# Fitting an antibody to the helices of PatD

A helical surface that mixes charged side chains, glutamines and small hydrophobic patches poses a chemical problem: a binder has to cover the nonpolar parts while leaving polar groups with either water or a suitable partner. Here that surface belongs to the cyanobacterial heterocyst frequency control protein PatD, and the binder is an antibody Fv. All structures and binding changes come from computer prediction, with no laboratory measurement.

Target sequence: MNFSAYQQLKIDLQTLATDLTPLQQESGALVRQGQGFLSFWETQLAPLTGEQLPEKIYSAWRSLHTELYRGLRLLNTDLIFLQGSRSPNTQSQKQQQIQARLAQLDQYCTEIIKLGDRLTPEA

Starting Fv: VH: EVQLVQSGAEVKKPGSSVKVSCKASGGSVSDGAISWVRQAPGQGLEWMGGIIPVLEKINYAQKFQGRVTITADESTSTAYMELSSLRSEDTAVYYCARNKDIYNFGAQSWGQGTLVTVSS VL: NFMLTQPHSVSESPGKTVTISCTRSSGFIFVYLLYWYQQRPGSAPTTVIYRNDERPSGVPDRFSGSIDSSSNSASLTISGLKTEDEADYYCQSHEFVKWISVFGGGTKLTVL

This is the structural model for those sequences.
């Protein structure tokens, strides 16, 4: 199973965490970021079934993989909300909430990548 | 459904150690998150720590750091919690709990509890 | 480090509805998954809500969970109260990055 997609997702999550404030200044940019994450999921991660994983690891992978998707959907909703927000106080609160979610999704990717590293000693 | 069966009640002297076991059936300790939770008489639930063997992760609540050791034995499907330097305040019921989801130490199954009494 | 605050006790009559709150002191409650446990006297806890609002198999649908992001709190709602619902109820939340977990102080539900 190809784990490189989780590494790319981790990079993109870190990039958004860094660029959140500048992207708020661009019309529609946050909405496009959210859609980009969902499109990446659909094309690169949704096809992964885990059927080649050992049974002992499959359950752990499935748990993290499913929760990662749920988290990306919630992130998309939060980015749409922030894009449409006009109040500085509401914007600041939503930015902090998005930063916390990005950190959690980054950690999910980290744990999945660690599972993969235990299966492919040659990489 | 995973069932968790714990070892029996123990009476211990101050300064000694106790090791409580938690055997999983209908599932494994290796593919879930196992927590240890205690409850002193008349008190609430207190998270002590947990282990997630497949992630090679063990973590302890700050209060118990240095006194608690949590391990798992995949071959017997059994988790263990050892608490050292026992004091009378450690008198409590000790529970193990399991989450099949390995992204936190929530509980979906609970052991029956093990009473540990610390008295001179 | 965070705390979960619950009311010490609540009471309500059979057939009525009760709500038990759980407020997180720091970190956003909606980011971390929240669990609810029921403990009858002399018994081990059982799980009544996991992952904010999901019921395990065998838990009656009169038990429901919700999250309120604006107050940083969760709620356990029990409708159609029965005398067997008299128990202590605990919430539990987490931090994934630090891999810690915390229980609320517990709420004693009395059904009068």
């Amino acid at each position: 199973m190809n784990f490189s997609a989780y590494q790319q997702l981790k990079i993109d999550l870190q990039t958004l965490a860094t660029d959140l404030t500048p992207l708020q200044q661009e019309s529609g940019a946050l909405v496009r970021q959210g859609q980009g994450f969902l499109s990446f999921w659909e094309t690169q991660l949704a096809p992964l079934t885990g059927e080649q994983l050992p049974e002992k690891i499959y359950s752990a992978w499935r748990s993290l993989h499913t929760e990662l998707y749920r988290g990306l959907r919630l992130l998309n909703t939060d980015l749409i909300f922030l894009q449409g927000s006009r109040s500085p106080n509401t914007q600041s609160q939503k930015q902090q909430q998005i930063q916390a979610r990005l950190a959690q999704l980054d950690q999910y990717c980290t744990e999945i990548i660690k599972l993969g590293d235990r299966l492919t000693p040659e990489a | 459904e995973v069932q968790l069966v714990q070892s029996g009640a123990e009476v211990k002297k101050p300064g000694s150690s106790v090791k409580v076991s938690c055997k999983a059936s209908g599932g494994s300790v290796s593919d879930g998150a196992i927590s240890w939770v205690r409850q002193a008489p008349g008190q609430g639930l207190e998270w002590m720590g947990g282990i997630i063997p497949v992630l090679e992760k063990i973590n302890y609540a700050q209060k118990f750091q240095g006194r608690v050791t949590i391990t798992a034995d995949e071959s017997t499907s059994t988790a263990y919690m050892e608490l050292s330097s026992l004091r009378s305040e450690d008198t409590a019921v000790y529970y193990c709990a399991r989450n099949k989801d390995i992204y936190n130490f929530g509980a979906q199954s609970w052991g029956q509890g093990t009473l540990v009494t610390v008295s001179s | 480090n965070f705390m979960l605050t619950q009311p010490h006790s609540v009471s309500e009559s059979p057939g009525k509805t009760v709500t038990i709150s759980c407020t997180r002191s720091s970190g956003f409650i909606f980011v971390y998954l929240l669990y609810w446990y029921q403990q009858r006297p002399g018994s081990a806890p059982t799980t009544v809500i996991y992952r904010n609002d999901e019921r395990p198999s065998g838990v009656p649908d009169r038990f429901s969970g919700s999250i309120d992001s604006s107050s940083n709190s969760a709620s356990l709602t029990i409708s159609g109260l029965k005398t067997e619902d008299e128990a202590d109820y605990y919430c539990q939340s987490h931090e994934f990055v630090k891999w810690i977990s915390v229980f609320g102080g517990g709420t004693k539900l009395t059904v009068l």

HC and LC mark the binder's heavy and light chains, numbered sequentially rather than by an antibody convention. Each candidate makes one replacement in the parent sequence, meaning the best design up to that point.

## The patch around target Glu111

After LC Trp99 to His, how well does this binder bind?

Prediction: Probably far less well, so Trp stays. The indole lies against target Glu111, whereas the His candidate cannot be placed reliably on PatD. The smaller, more polar ring may offer too little contact surface.

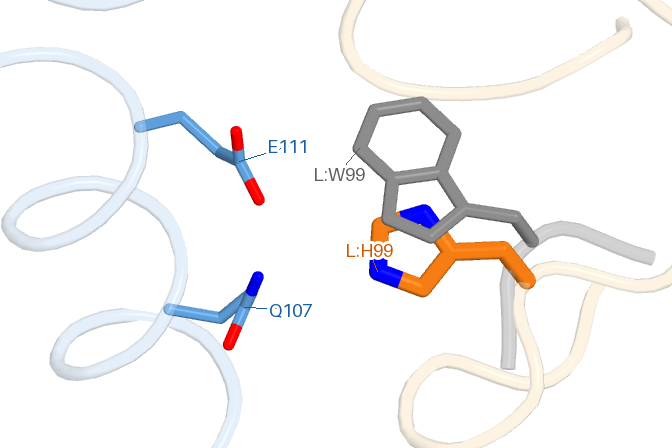
LC Trp99 to His beside target Gln107 and Glu111, with the old side chain gray, the new one orange and target residues blue. Dashes in these pictures mark polar contacts in a single prediction; the discussion ignores those that don't recur across predictions.

Is binding diminished in the HC Lys57 to Tyr candidate?

Prediction: Yes, greatly, and Lys is retained. Lys forms a salt bridge with target Glu111, although it also sits near the like charge of target Lys114. Tyr yields no dependable bound structure, so lost charge and added bulk are only possible causes.

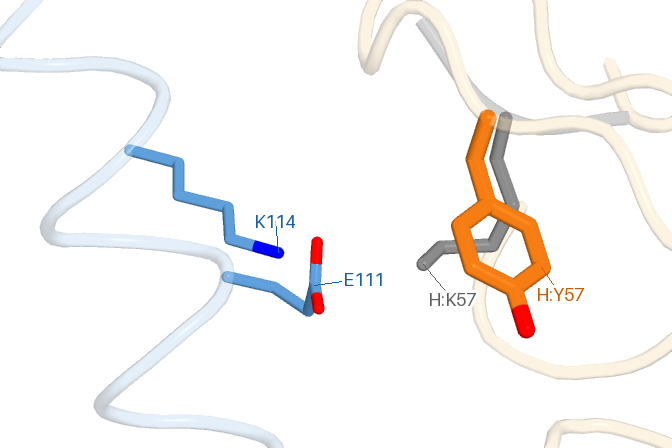
HC Lys57 to Tyr, with target Glu111 and Lys114.

Is binding enhanced by HC Lys57 to His?

Prediction: No, it is diminished, and the parent sequence stands. His is shorter than Lys and mostly uncharged at neutral pH, which plausibly makes it a poorer partner for target Glu111. Its own contacts are too uncertain to describe.

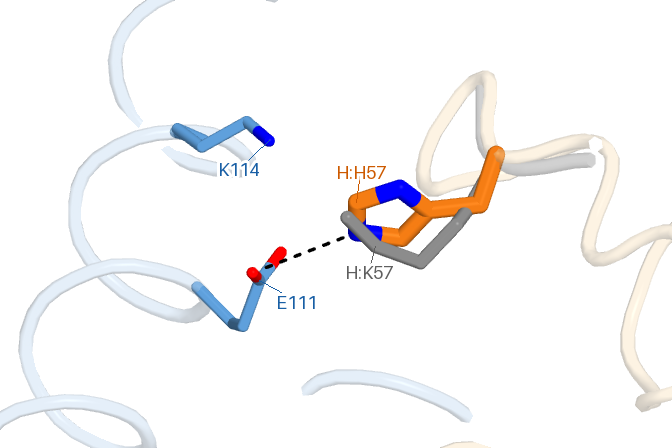
HC Lys57 to His, with target Glu111 and Lys114.

## Around target Glu67, Leu115 and Ala60

What is the call on LC Leu33 to Tyr: keep, cut or indifferent?

Prediction: Keep; binding improves greatly, and Tyr enters the parent sequence. Leu, in CDR-L1, only grazes target Glu67 and Arg70, while Tyr rests against both and hydrogen-bonds to each. A longer side chain with a polar tip appears to suit this charged pair. The gain comes even though HC Asp101 and HC Tyr103 lose contact with target Ser63, and LC Phe30 with target Arg101.

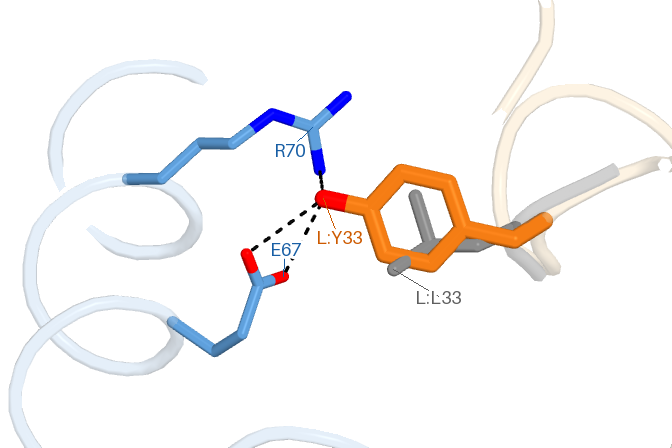
LC Leu33 to Tyr, with target Glu67 and Arg70.

Relative to the parent sequence, is the HC Tyr103 to Arg candidate a tighter or a looser binder?

Prediction: Much looser, so Tyr remains. This CDR-H3 ring sits against target Glu67 and Tyr108. Arg could in principle pair with the glutamate, but no trustworthy complex emerges. The position may be better served by uncharged packing.

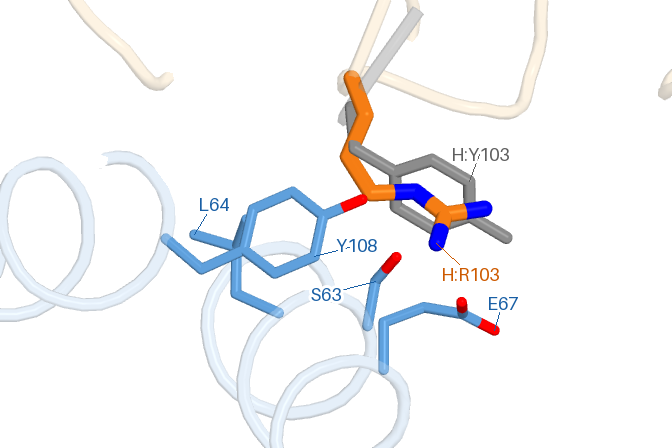
HC Tyr103 to Arg, with target Ser63, Leu64, Glu67 and Tyr108.

Could HC Leu55 to Phe cost the binder some of its grip?

Prediction: Yes, the grip loosens sharply, and Leu is kept. From CDR-H2, Leu makes a hydrophobic contact with target Leu115; with Phe, the binder's placement becomes uncertain. Both side chains are nonpolar, which points to size or shape as the difficulty.

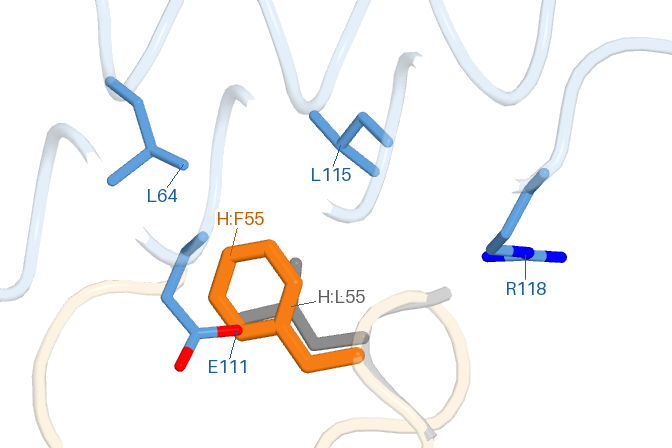
HC Leu55 to Phe, with target Leu64, Glu111, Leu115 and Arg118.

After HC Ile102 to Tyr, how well does this binder bind?

Prediction: Probably better than before, and Tyr is carried forward. Ile touches target Ala60, Ser63 and Leu64. Tyr trades Leu64 for target Ser59 and adds a backbone hydrogen bond with Ser63. The small side chains on this stretch of helix may leave room for a broad ring.

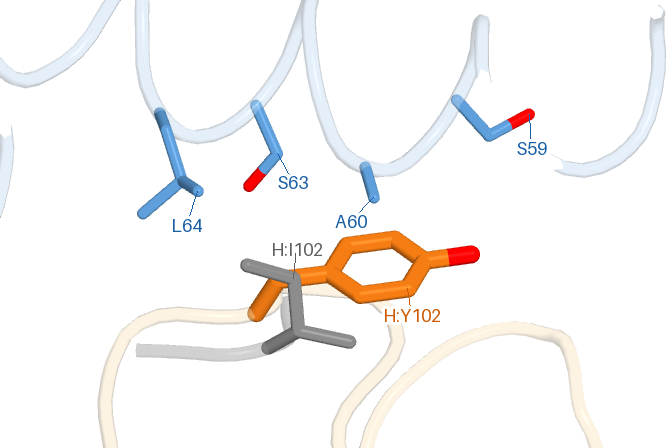
HC Ile102 to Tyr, with target Ser59, Ala60, Ser63 and Leu64.

## The CDR-L1 loop

Is binding diminished in the LC Phe30 to Arg candidate?

Prediction: No, it is enhanced, and Arg joins the parent sequence. Phe leans on target Gln97. Arg instead forms a salt bridge with target Asp78 and a backbone hydrogen bond with target Arg101, despite the positive charges of Arg101 and target Lys94 nearby. Either the new polar contacts or removal of the ring could be responsible.

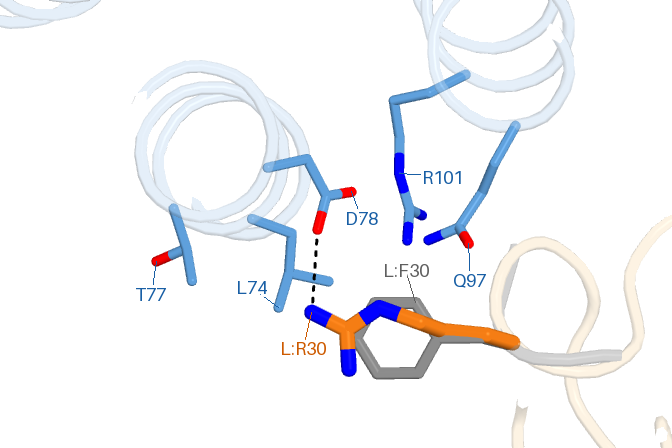
LC Phe30 to Arg, with target Asp78, Gln97 and Arg101.

Is binding enhanced by LC Tyr33 to Asp?

Prediction: No, it is essentially unaltered, so Tyr stays. Asp gives up the ring's packing and hydrogen bonds for a salt bridge with target Arg70, close to the like charge of target Glu67. Elsewhere, LC Arg51 pairs with Glu67 and HC Asp101 hydrogen-bonds to target Ser63. These changes seem to balance, suggesting two workable ways to engage the charged pair.

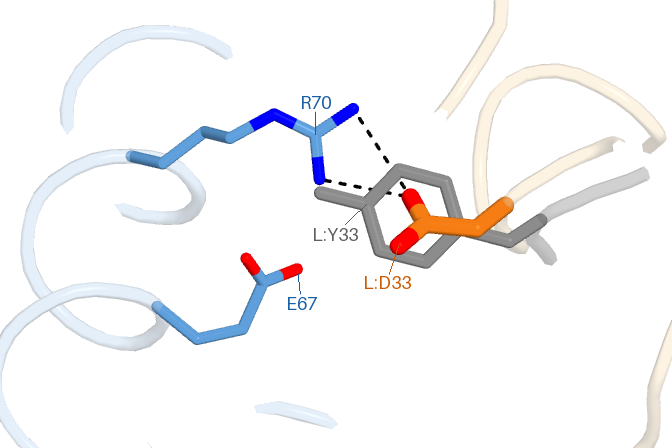
LC Tyr33 to Asp, with target Glu67 and Arg70.

What is the call on LC Arg30 to Gly: keep, cut or indifferent?

Prediction: Indifferent; binding is flat, and Arg remains. Gly loses the salt bridge to target Asp78 and merely brushes target Arg101. Since having no side chain serves about as well, the earlier gain may owe more to removing Phe than to adding a charge.

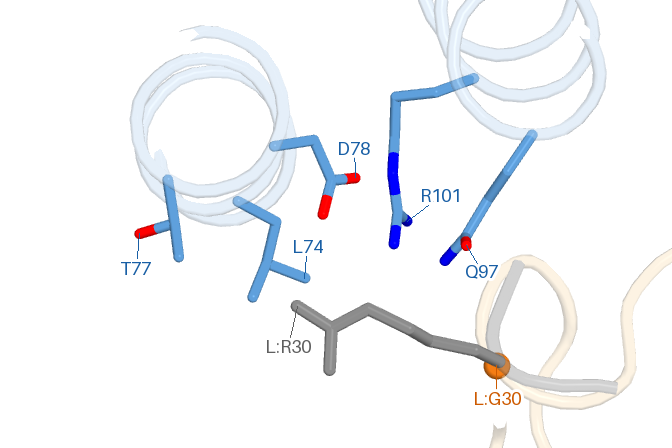
LC Arg30 to Gly, with target Asp78, Gln97 and Arg101.

Does LC Phe28 to Met give a tighter or a looser binder than the parent sequence?

Prediction: A far looser one, so Phe is retained. Both side chains lie against target Gln96 and Gln97, so the contacts do not explain the drop. A rigid, flat ring might cover glutamines better than a flexible thioether does.

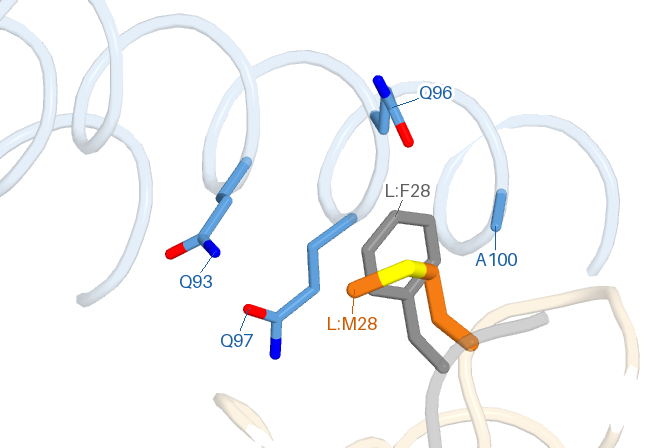
LC Phe28 to Met, with target Gln93, Gln96, Gln97 and Ala100.

## CDR-H2 and the two CDR3 loops

Could HC Lys57 to Pro cost the binder some of its grip?

Prediction: Yes, the grip loosens, and Lys stays. The salt bridge to target Glu111 disappears, Pro finds no lasting contact, and LC Trp99 loses a contact with target Gln107. Pro also restricts the backbone, so altered loop shape may contribute.

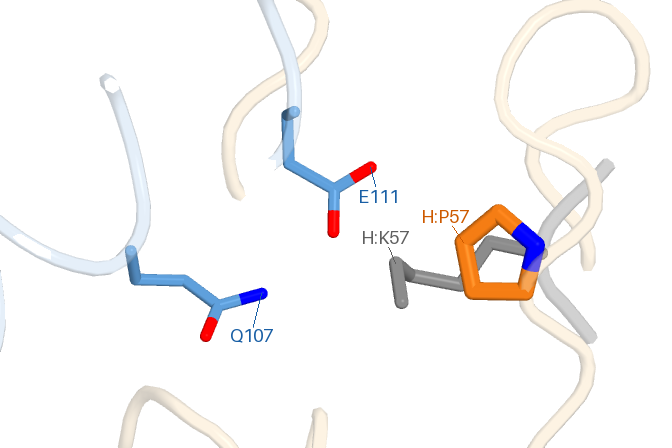
HC Lys57 to Pro, with target Gln107 and Glu111.

After LC Val97 to Ser, how well does this binder bind?

Prediction: Probably about as well as before, and Val is kept. Val skims target Ala103, and Ser skims both Ala103 and target Gln107. LC Phe96 gains packing against target Gln107 and Tyr108, while LC Trp99 leaves Gln107 and HC Lys57 parts from target Glu111 and Lys114. That salt bridge can apparently be spared when other contacts shift too.

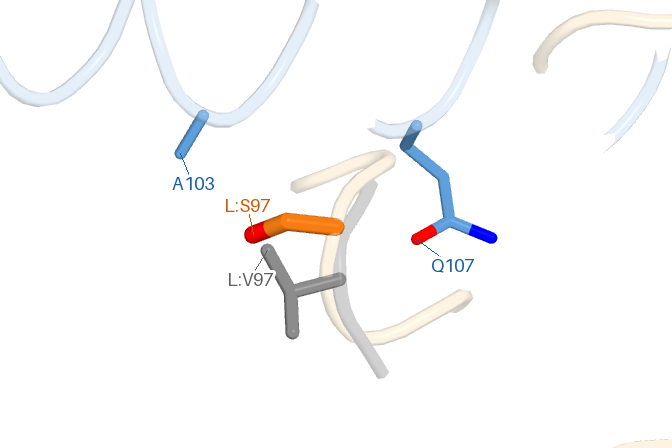
LC Val97 to Ser, with target Ala103 and Gln107.

Is binding diminished in the HC Tyr103 to Val candidate?

Prediction: No, it is undiminished but no better, so Tyr remains. Val preserves the contacts with target Glu67 and Tyr108. Taken with the Arg candidate, this suggests that uncharged packing matters here and that an aromatic ring is optional.

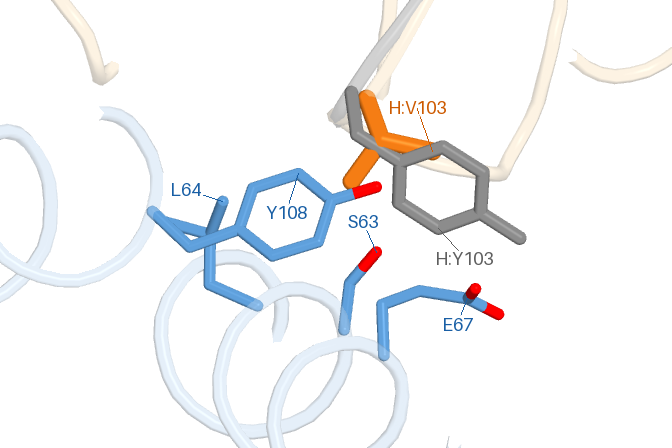
HC Tyr103 to Val, with target Ser63, Leu64, Glu67 and Tyr108.

Is binding enhanced by LC Phe96 to Ile?

Prediction: Yes, enhanced, and Ile becomes part of the parent sequence. Just before this replacement Phe rests on target Gln104, whereas Ile meets target Gln107 as well. The compact, branched side chain may fit better between these glutamines, which lie about a helical turn apart.

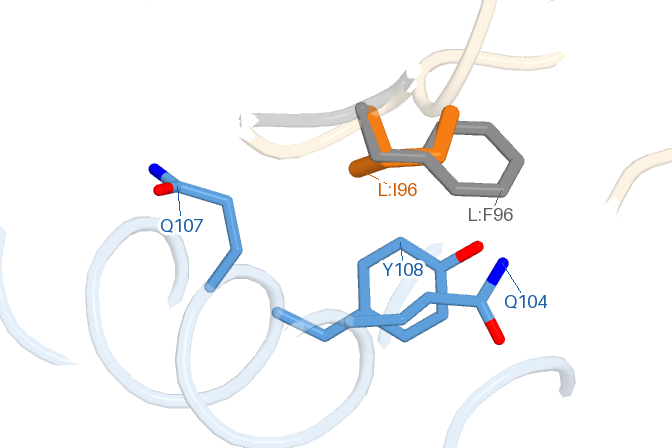
LC Phe96 to Ile, with target Gln104, Gln107 and Tyr108.

What is the call on HC Val54 to Ile: keep, cut or indifferent?

Prediction: Indifferent; binding is flat, and Val stays. Ile shifts from target Ile57 to target Lys56, keeping the contact with target Ala60 and the backbone hydrogen bond with target Arg118. The extra carbon seems only to exchange one contact for another.

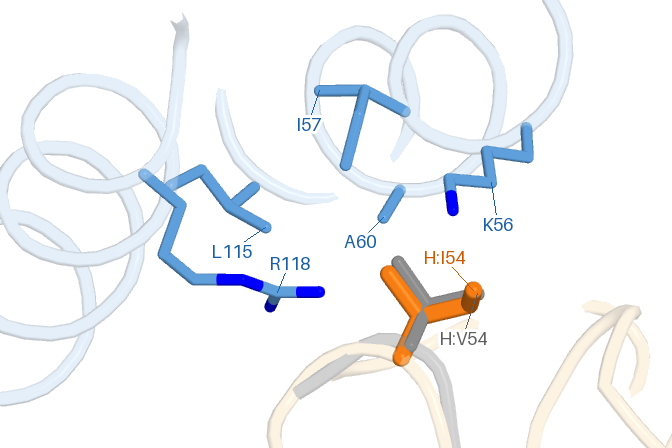
HC Val54 to Ile, with target Lys56, Ile57, Ala60 and Arg118.

Relative to the parent sequence, is the HC Leu55 to Tyr candidate a tighter or a looser binder?

Prediction: Much looser, so Leu is retained. Leu nestles against target Leu64 and Leu115. Tyr keeps Leu115 but loses Leu64, touching target Glu111 and making a backbone hydrogen bond with target Lys114, while HC Val54 gains contact with Leu115. As with Phe, a bulky ring appears ill suited to this aliphatic patch, despite the added contacts.

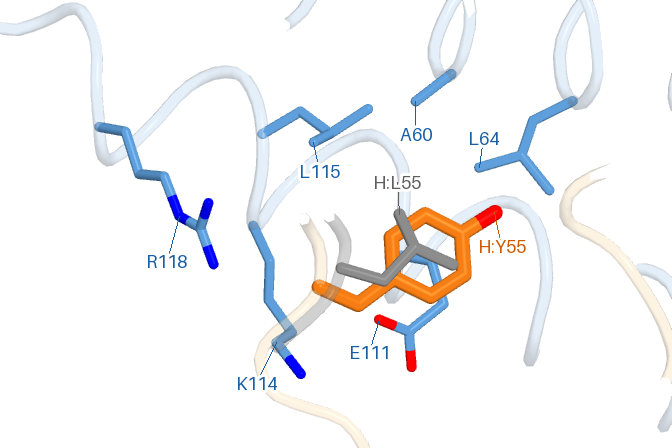
HC Leu55 to Tyr, with target Leu64, Glu111, Lys114 and Leu115.

## The whole interface

The best design combines LC Leu33 to Tyr, HC Ile102 to Tyr, LC Phe30 to Arg and LC Phe96 to Ile. It is predicted to bind far better than the starting Fv, and its interface is modelled with confidence.

Final Fv: VH: EVQLVQSGAEVKKPGSSVKVSCKASGGSVSDGAISWVRQAPGQGLEWMGGIIPVLEKINYAQKFQGRVTITADESTSTAYMELSSLRSEDTAVYYCARNKDYYNFGAQSWGQGTLVTVSS VL: NFMLTQPHSVSESPGKTVTISCTRSSGFIRVYYLYWYQQRPGSAPTTVIYRNDERPSGVPDRFSGSIDSSSNSASLTISGLKTEDEADYYCQSHEIVKWISVFGGGTKLTVL

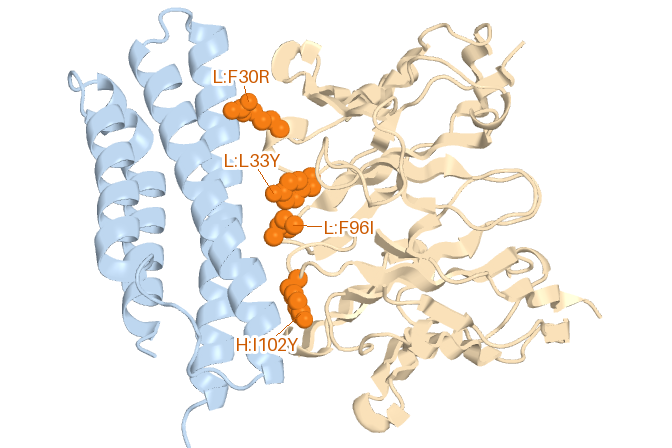
The final complex, with PatD pale blue, the binder pale orange and side chains that differ from the start as orange spheres.

On the light chain, the predictions favor a polar partner for target Arg70 at position 33, where Tyr and Asp perform alike. They favor Phe28 against target Gln96 and Gln97, Trp99 against target Glu111, and branched Ile96 at target Gln104 and Gln107. LC position 30 accepts Arg or Gly in preference to Phe, and LC position 97 tolerates Val or Ser.

On the heavy chain, they favor aliphatic Leu55 against target Leu64 and Leu115, positively charged Lys57 near target Glu111, and Tyr102 over target Ser59, Ala60 and Ser63. Uncharged Tyr or Val serves at HC position 103, and Val or Ile at HC position 54.

The replacements to avoid, all expected to weaken binding, are Phe or Tyr at HC position 55, Tyr, His or Pro at HC position 57, Arg at HC position 103, Met at LC position 28 and His at LC position 99.